# Mutating a minibinder against a nuclear transport factor 2 family protein

Target sequence: MEAQQLVHKIATTEETKSYLMLVLDAFQNMDYHKLNDLLDEEAYYEDMKKTAFIYKQMQIFKELRKKEDTYLNLSTNICTGCLCNDPQPVFVFTGNNSGLKYAIIIEFTEGEITDIYRCSEQSDWLDGMMPF

Starting binder sequence: LSGPKNGGVYTQEDLDENFAEAMAYMKRAAAAGASIEELKGLRDEFIAEVEGILAGSKTSPEDKYDFAFEFKLRMQILYYMLADEIRRAA

Structure prediction before any mutation:
């Protein structure tokens, strides 16, 4: 499945599609400033407040840039999940120099993003990415 | 807090040292009985101080913006952590 097909499948309105594409573009450009502007101040992502989530993304993007990545190529895959979760489609961001993969699941409820979290199955290990 | 050590250009080391100093101060204030509102005020004062240090530095405009952004994020995380500890202890 191509990334545009996944966007169309989960974003049913033109407004929601445009918003999702902006969020994906921010990840592709490793632009944590834009990501901070786009995400809801009151939201939690990966069971952390937006502020902490953005700081984590900043650290991930800086590690990818240390590997000489300047852009993340977007593809899709399936995260099989844990025993408690159904398989989910994921967005896979691949460093244009390193080839390292950072995969995320984006959850929608009523046309709004309600969660963004890492798929460890489809993501490579990045040193210094440990949360805290 | 202190300004840039490296020829007037602010670095990650400068930011990390200034954050460690601010964190130590806020932790001491919380231990001494500072309220959540007082900690919020201290957070804002440290953010403004770093912004002032960056404004007076020879750092590029892009790096000034990025360093201020990072410091603000780290201070906000610290504030939330301390506020939660106070609420849990009550």
């Amino acid at each position: 499945m191509e990334a545009q097909q996944l966007v169309h499948k989960i974003a049913t309105t033109e407004e929601t599609k445009s918003y999702l594409m902006l969020v994906l573009d921010a990840f592709q450009n490793m632009d944590y400033h834009k990501l901070n502007d786009l995400l809801d101040e009151e939201a939690y992502y990966e069971d952390m407040k937006k502020t902490a989530f953005i700081y984590k993304q900043m650290q991930i993007f800086k590690e990818l840039r240390k590997k000489e990545d300047t852009y993340l190529n977007l593809s899709t895959n399936i995260c099989t999940g844990c025993l408690c979760n159904d398989p989910q489609p994921v967005f896979v961001f691949t460093g244009n120099n390193s080839g390292l993969k950072y995969a995320i699941i984006i959850e929608f409820t009523e046309g709004e993003i309600t969660d963004i979290y890492r798929c460890s199955e489809q993501s490579d290990w990045l040193d210094g990415m440990m949360p805290f | 807090l202190s300004g840039p050590k490296n020829g007037g250009v602010y670095t990650q080391e400068d930011l990390d040292e200034n954050f460690a100093e601010a964190m130590a101060y806020m932790k001491r204030a919380a231990a001494a009985g500072a309220s959540i509102e007082e900690l919020k005020g201290l957070r804002d004062e440290f953010i403004a101080e770093v912004e002032g240090i960056l404004a007076g530095s020879k750092t590029s405009p892009e790096d000034k913006y990025d360093f201020a952004f990072e410091f603000k994020l780290r201070m906000q995380i610290l504030y939330y952590m301390l506020a939660d500890e106070i609420r849990r202890a009550a």

Every structure and outcome here is a computational prediction, and none comes from an assay.

## Design 1: position 43

Mutating the binder from R to K at position 43 is predicted to be harmless. Neither side chain makes steady contact with the target from this spot on helix 2. The binder's E70 picks up a contact with target Y55, but the starting design remains the incumbent.

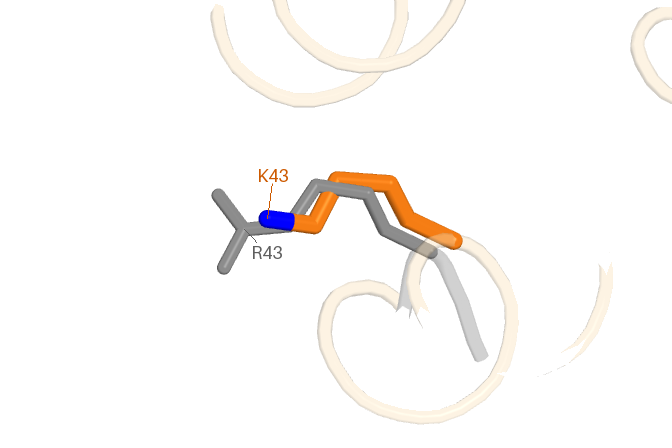
R to K at position 43, with the old side chain gray and the new one orange; target residues, blue in these close-ups, are too distant to appear. Only one of the repeated predictions is pictured each time, with dashes for its possible hydrogen bonds; a bond that most other predictions lack is treated as absent in the text.

## Design 2: positions 66 and 73

With D to V at position 66 and L to S at position 73, the binder is predicted to bind much more weakly, and no reliable complex emerges. In the incumbent's helix 3, D66 hydrogen-bonds to target Y32 and H33, while L73 rests against target T51, I54 and Y55. Valine cannot make those bonds and serine offers little nonpolar surface, so either could be responsible.

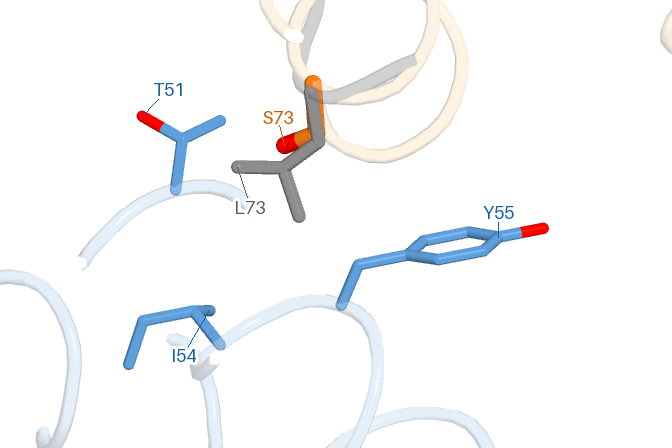
L to S at position 73, overlaid on the incumbent's pose beside target T51, I54 and Y55.

## Design 3: position 69

F to M at position 69 is predicted to be harmful. The phenylalanine lies against target Y32, H33, N36 and I54. Methionine keeps the first three but loses I54, and binder D66 stops packing against Y32. A slender chain probably fills this space less well than a flat ring.

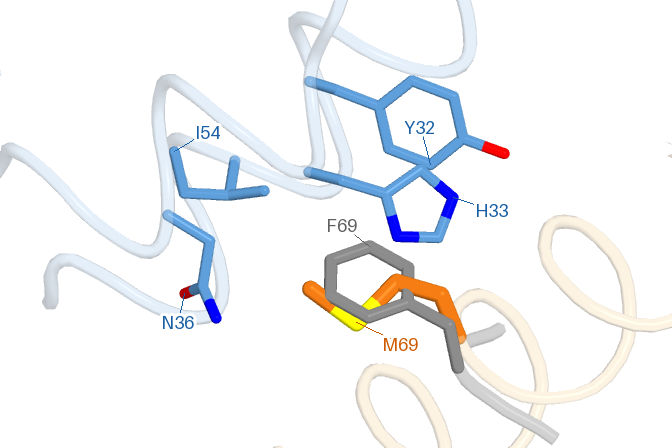
F to M at position 69, with target Y32, H33, N36 and I54.

## Design 4: position 69

F to L at position 69 is predicted to be very harmful, leaving the binding mode uncertain. Leucine is hydrophobic too, so that property alone seems insufficient. Its short, branched chain may be less able than methionine to mimic the ring's reach.

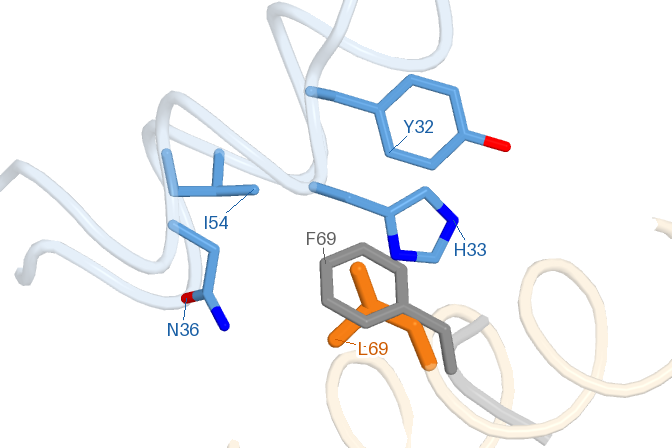
F to L at position 69, with target Y32, H33, N36 and I54.

## Design 5: positions 65, 66 and 69

Combining Y to Q at position 65, D to F at position 66 and F to N at position 69 is predicted to weaken binding greatly. No dependable pose is found. All three original residues touch target H33, and the mutations remove two rings and a hydrogen-bonding carboxylate there. Their individual effects cannot be separated.

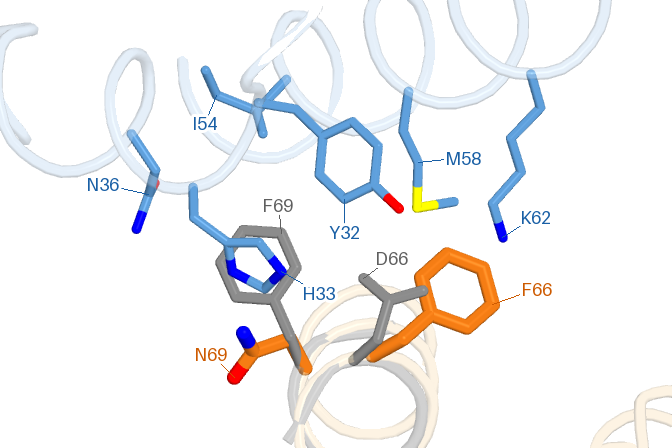
F to N at position 69 and D to F at position 66, overlaid on the incumbent's pose near target Y32, H33, N36, I54, M58 and K62.

## Design 6: positions 69, 76 and 80

F to R at position 69, Q to T at position 76 and Y to Q at position 80 are together predicted to be very harmful. The binder has no convincing placement. In the incumbent, Q76 touches target T51 and Y80 touches target K49. A charge replacing the sensitive F69 ring is a plausible cause, though the other mutations may contribute.

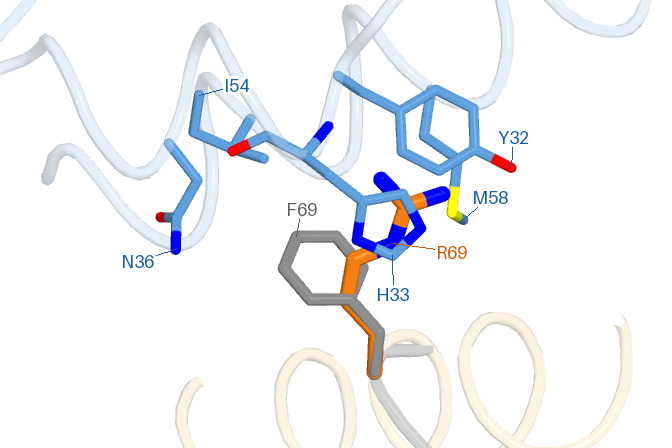
F to R at position 69, overlaid on the incumbent's pose near target Y32, H33, N36, I54 and M58.

## Design 7: positions 43 and 65

Pairing R to K at position 43 with Y to R at position 65 is predicted to be harmless, and the incumbent stays. Arginine lies against target H33 as tyrosine did, suggesting that a long side chain can replace this ring. Binder E70 gains contact with target Y55, while binder D66 loses its packing against target Y32.

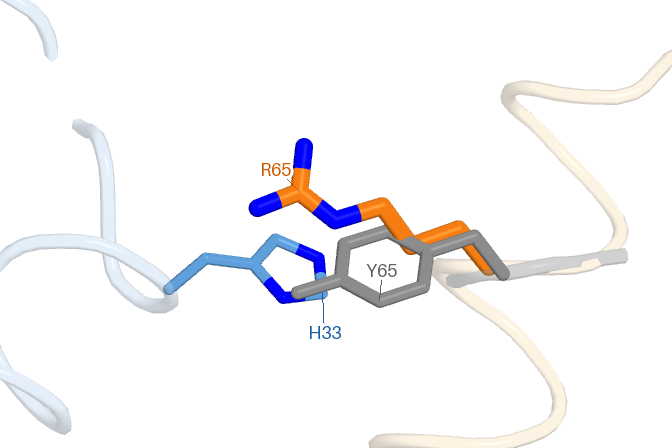
Y to R at position 65, with target H33.

## Design 8: positions 69, 70 and 80

A binder carrying F to M at position 69, E to K at position 70 and Y to M at position 80 is predicted to bind far more weakly. Its pose is unresolved. The incumbent's E70 packs against target M58 and forms a salt bridge with target K62, which a lysine would likely repel. That may compound the known cost of methionine at 69.

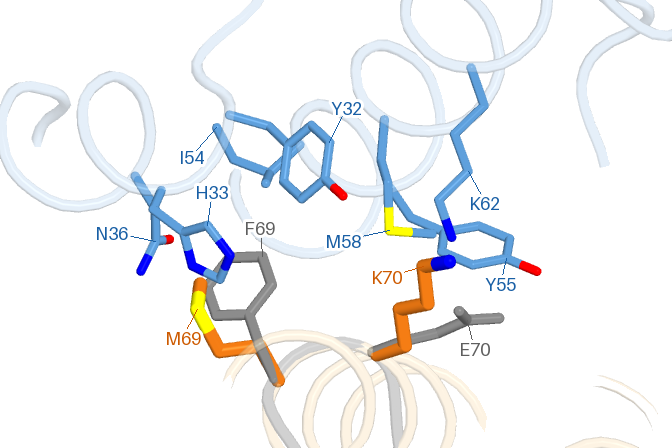
F to M at position 69 and E to K at position 70, overlaid on the incumbent's pose near target Y32, H33, N36, I54, Y55, M58 and K62.

## Design 9: position 74

R to Q at position 74 is predicted to be helpful, and this design becomes the incumbent. Arginine only packs against target Y55. Glutamine keeps that contact, adds a hydrogen bond to Y55 and touches target P131. The shorter, neutral amide appears to fit better, even though binder D66 loses contact with target Y32 and binder I77 with target T51.

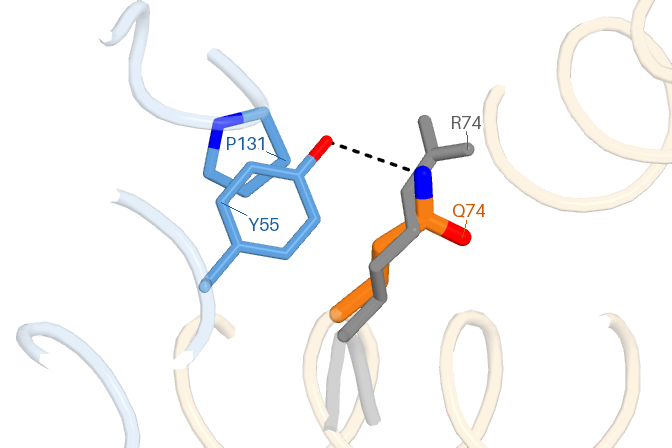
R to Q at position 74, with target Y55 and P131.

## Design 10: positions 19 and 70

Together, F to R at position 19 and E to S at position 70 are predicted to be very harmful. No trustworthy complex results. The incumbent's F19, on helix 1, covers P131 and F132 at the target's C terminus. Arginine brings charge to that nonpolar patch, while serine gives up the salt bridge to target K62. Either could explain the drop.

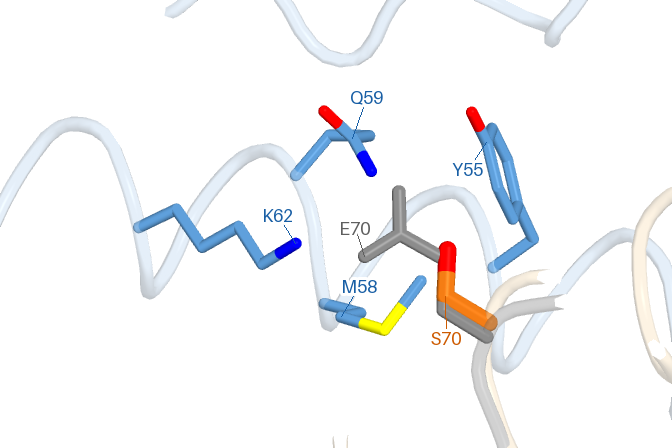
E to S at position 70, overlaid on the incumbent's pose near target Y55, M58, Q59 and K62.

## Design 11: positions 69 and 76

With F to Y at position 69 and Q to E at position 76, the design is predicted to bind more weakly. Tyrosine retains target Y32, H33 and I54 but loses N36, and glutamate only grazes target T51. The added hydroxyl may fit poorly, but the new charge could also be at fault.

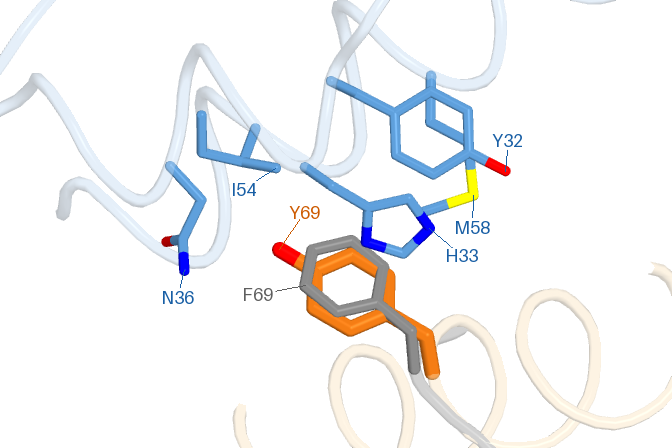
F to Y at position 69, with target Y32, H33, N36, I54 and M58.

## Design 12: positions 65 and 80

Y to K at position 65 plus Y to E at position 80 gives a design predicted to bind more tightly, and it takes over as incumbent. Lysine preserves the contact with target H33. Position 80 trades packing against target K49 for a hydrogen bond to target T51. That bond may account for the gain, although neither mutation is tested alone.

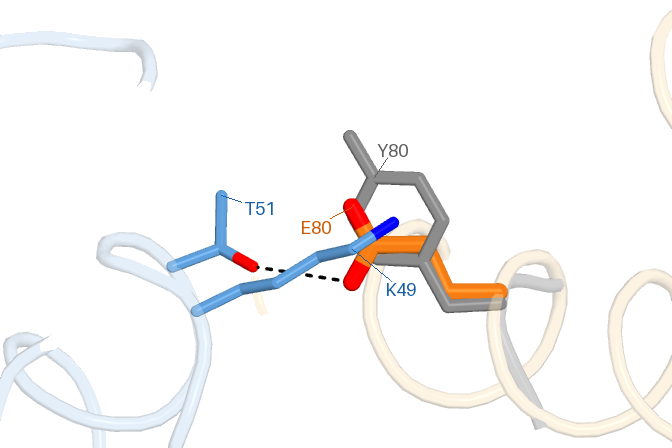
Y to E at position 80, with target K49 and T51.

## Design 13: position 74

Reverting Q to R at position 74 is predicted to be harmful. Arginine touches target Y55 and P131 and hydrogen-bonds to the P131 backbone, but the bond to Y55 disappears. Binder F69 gains target M58, while binder Q12 loses its hydrogen bond to target K62 and binder F19 loses P131. The longer side chain may unsettle helix 1's contacts.

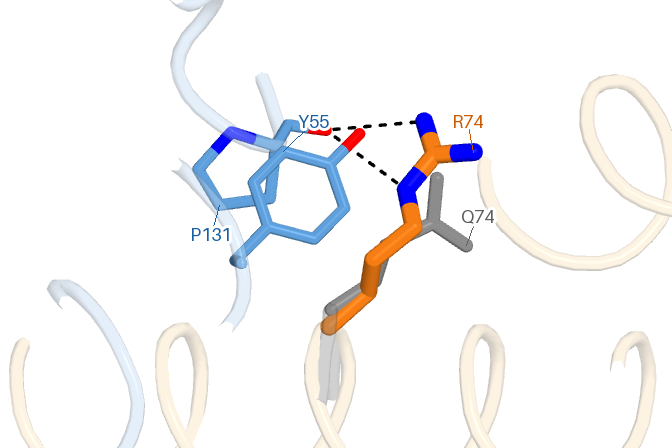
Q to R at position 74, with target Y55 and P131.

## Design 14: positions 70 and 73

E to N at position 70 with L to Q at position 73 is predicted to weaken binding sharply. Asparagine still touches target M58 but forfeits the K62 salt bridge. Glutamine hydrogen-bonds to the backbone of target T51 yet loses I54 and Y55. That bond and a new contact between binder F69 and M58 apparently cannot repay the combined losses.

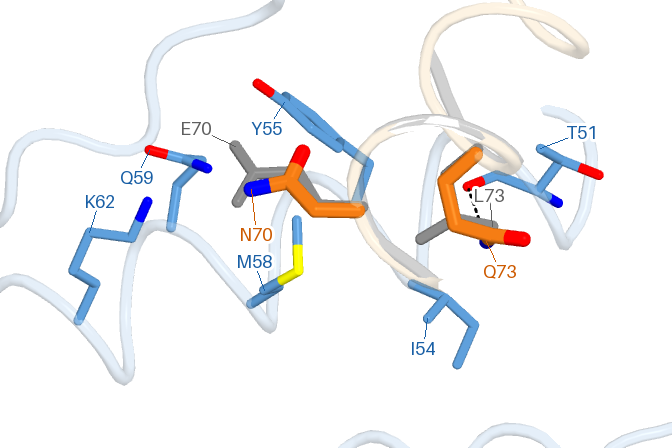
L to Q at position 73 and E to N at position 70, with target T51, I54, Y55, M58, Q59 and K62.

## Design 15: positions 43, 79 and 80

R to K at position 43, Y to H at position 79 and E to D at position 80 are jointly predicted to be helpful, and all pass into the new incumbent. Positions 43 and 79 have no steady target contact before or after. Aspartate swaps the hydrogen bond to target T51 for a salt bridge with target K49, a plausible but unisolated source of the gain. Binder D66 also regains its bond to target Y32, and binder E70 touches target Y55.

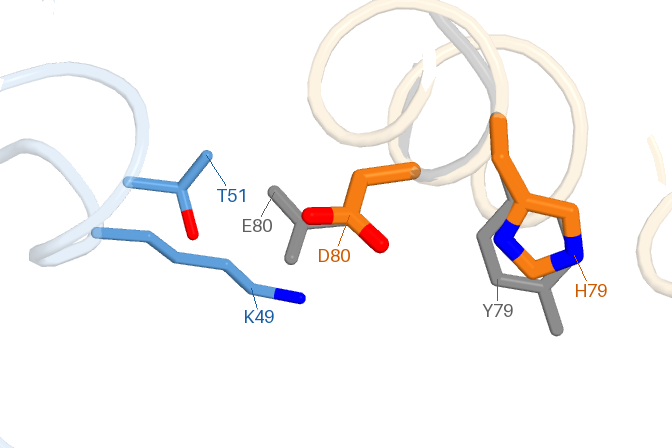
E to D at position 80 and Y to H at position 79, with target K49 and T51.

## Design 16: position 78

L to S at position 78 is predicted to be very harmful. Leucine sits against target F132, whereas serine makes no lasting contact. Binder F19 and M23 also lose F132, and F19 loses target P131. L78 therefore seems to hold together a hydrophobic cluster around the target's tail.

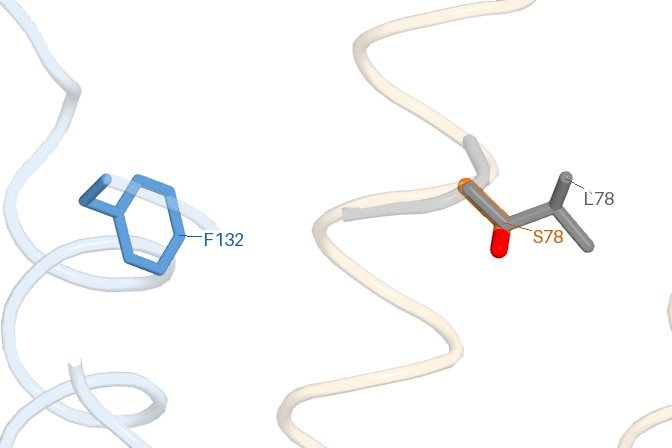
L to S at position 78, with target F132.

## What the predictions favor

Design 15 is the best overall and is predicted to bind much more tightly than the start, with a confidently modelled interface. It carries K43, K65, Q74, H79 and D80.

Final binder sequence: LSGPKNGGVYTQEDLDENFAEAMAYMKRAAAAGASIEELKGLKDEFIAEVEGILAGSKTSPEDKKDFAFEFKLQMQILHDMLADEIRRAA

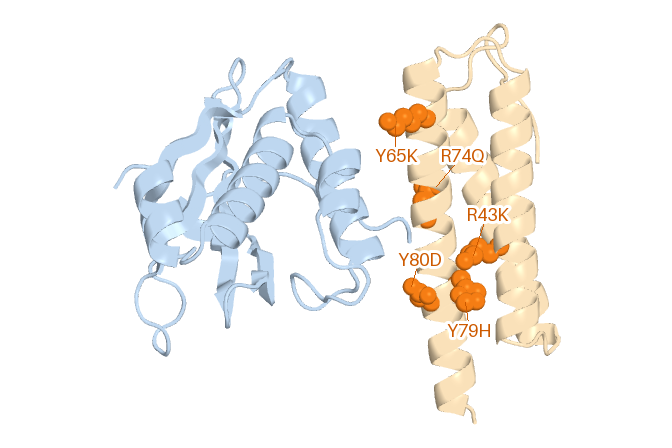
The final complex, with the target pale blue, the binder pale orange and side chains that differ from the start as orange spheres.

The predictions favor a hydrophobic face on binder helix 3: phenylalanine at 69 against target Y32, H33, N36 and I54, with L73 and I77 around target T51 and Y55. Binder F19, M23, L78 and M81 supply further nonpolar contacts with target F132.

Around this core, they favor matched polar partners: binder D66 for target Y32 and H33, E70 for target K62, D80 for target K49, and glutamine at 74 for target Y55. Position 65 tolerates long, basic side chains, and 43 accepts lysine or arginine.

They argue against replacing F69, restoring arginine at 74 or putting serine at 78. Polar replacements at 19 or 73 and removal of the acid at 66 or 70 also look risky, though these appear only in combination with other mutations.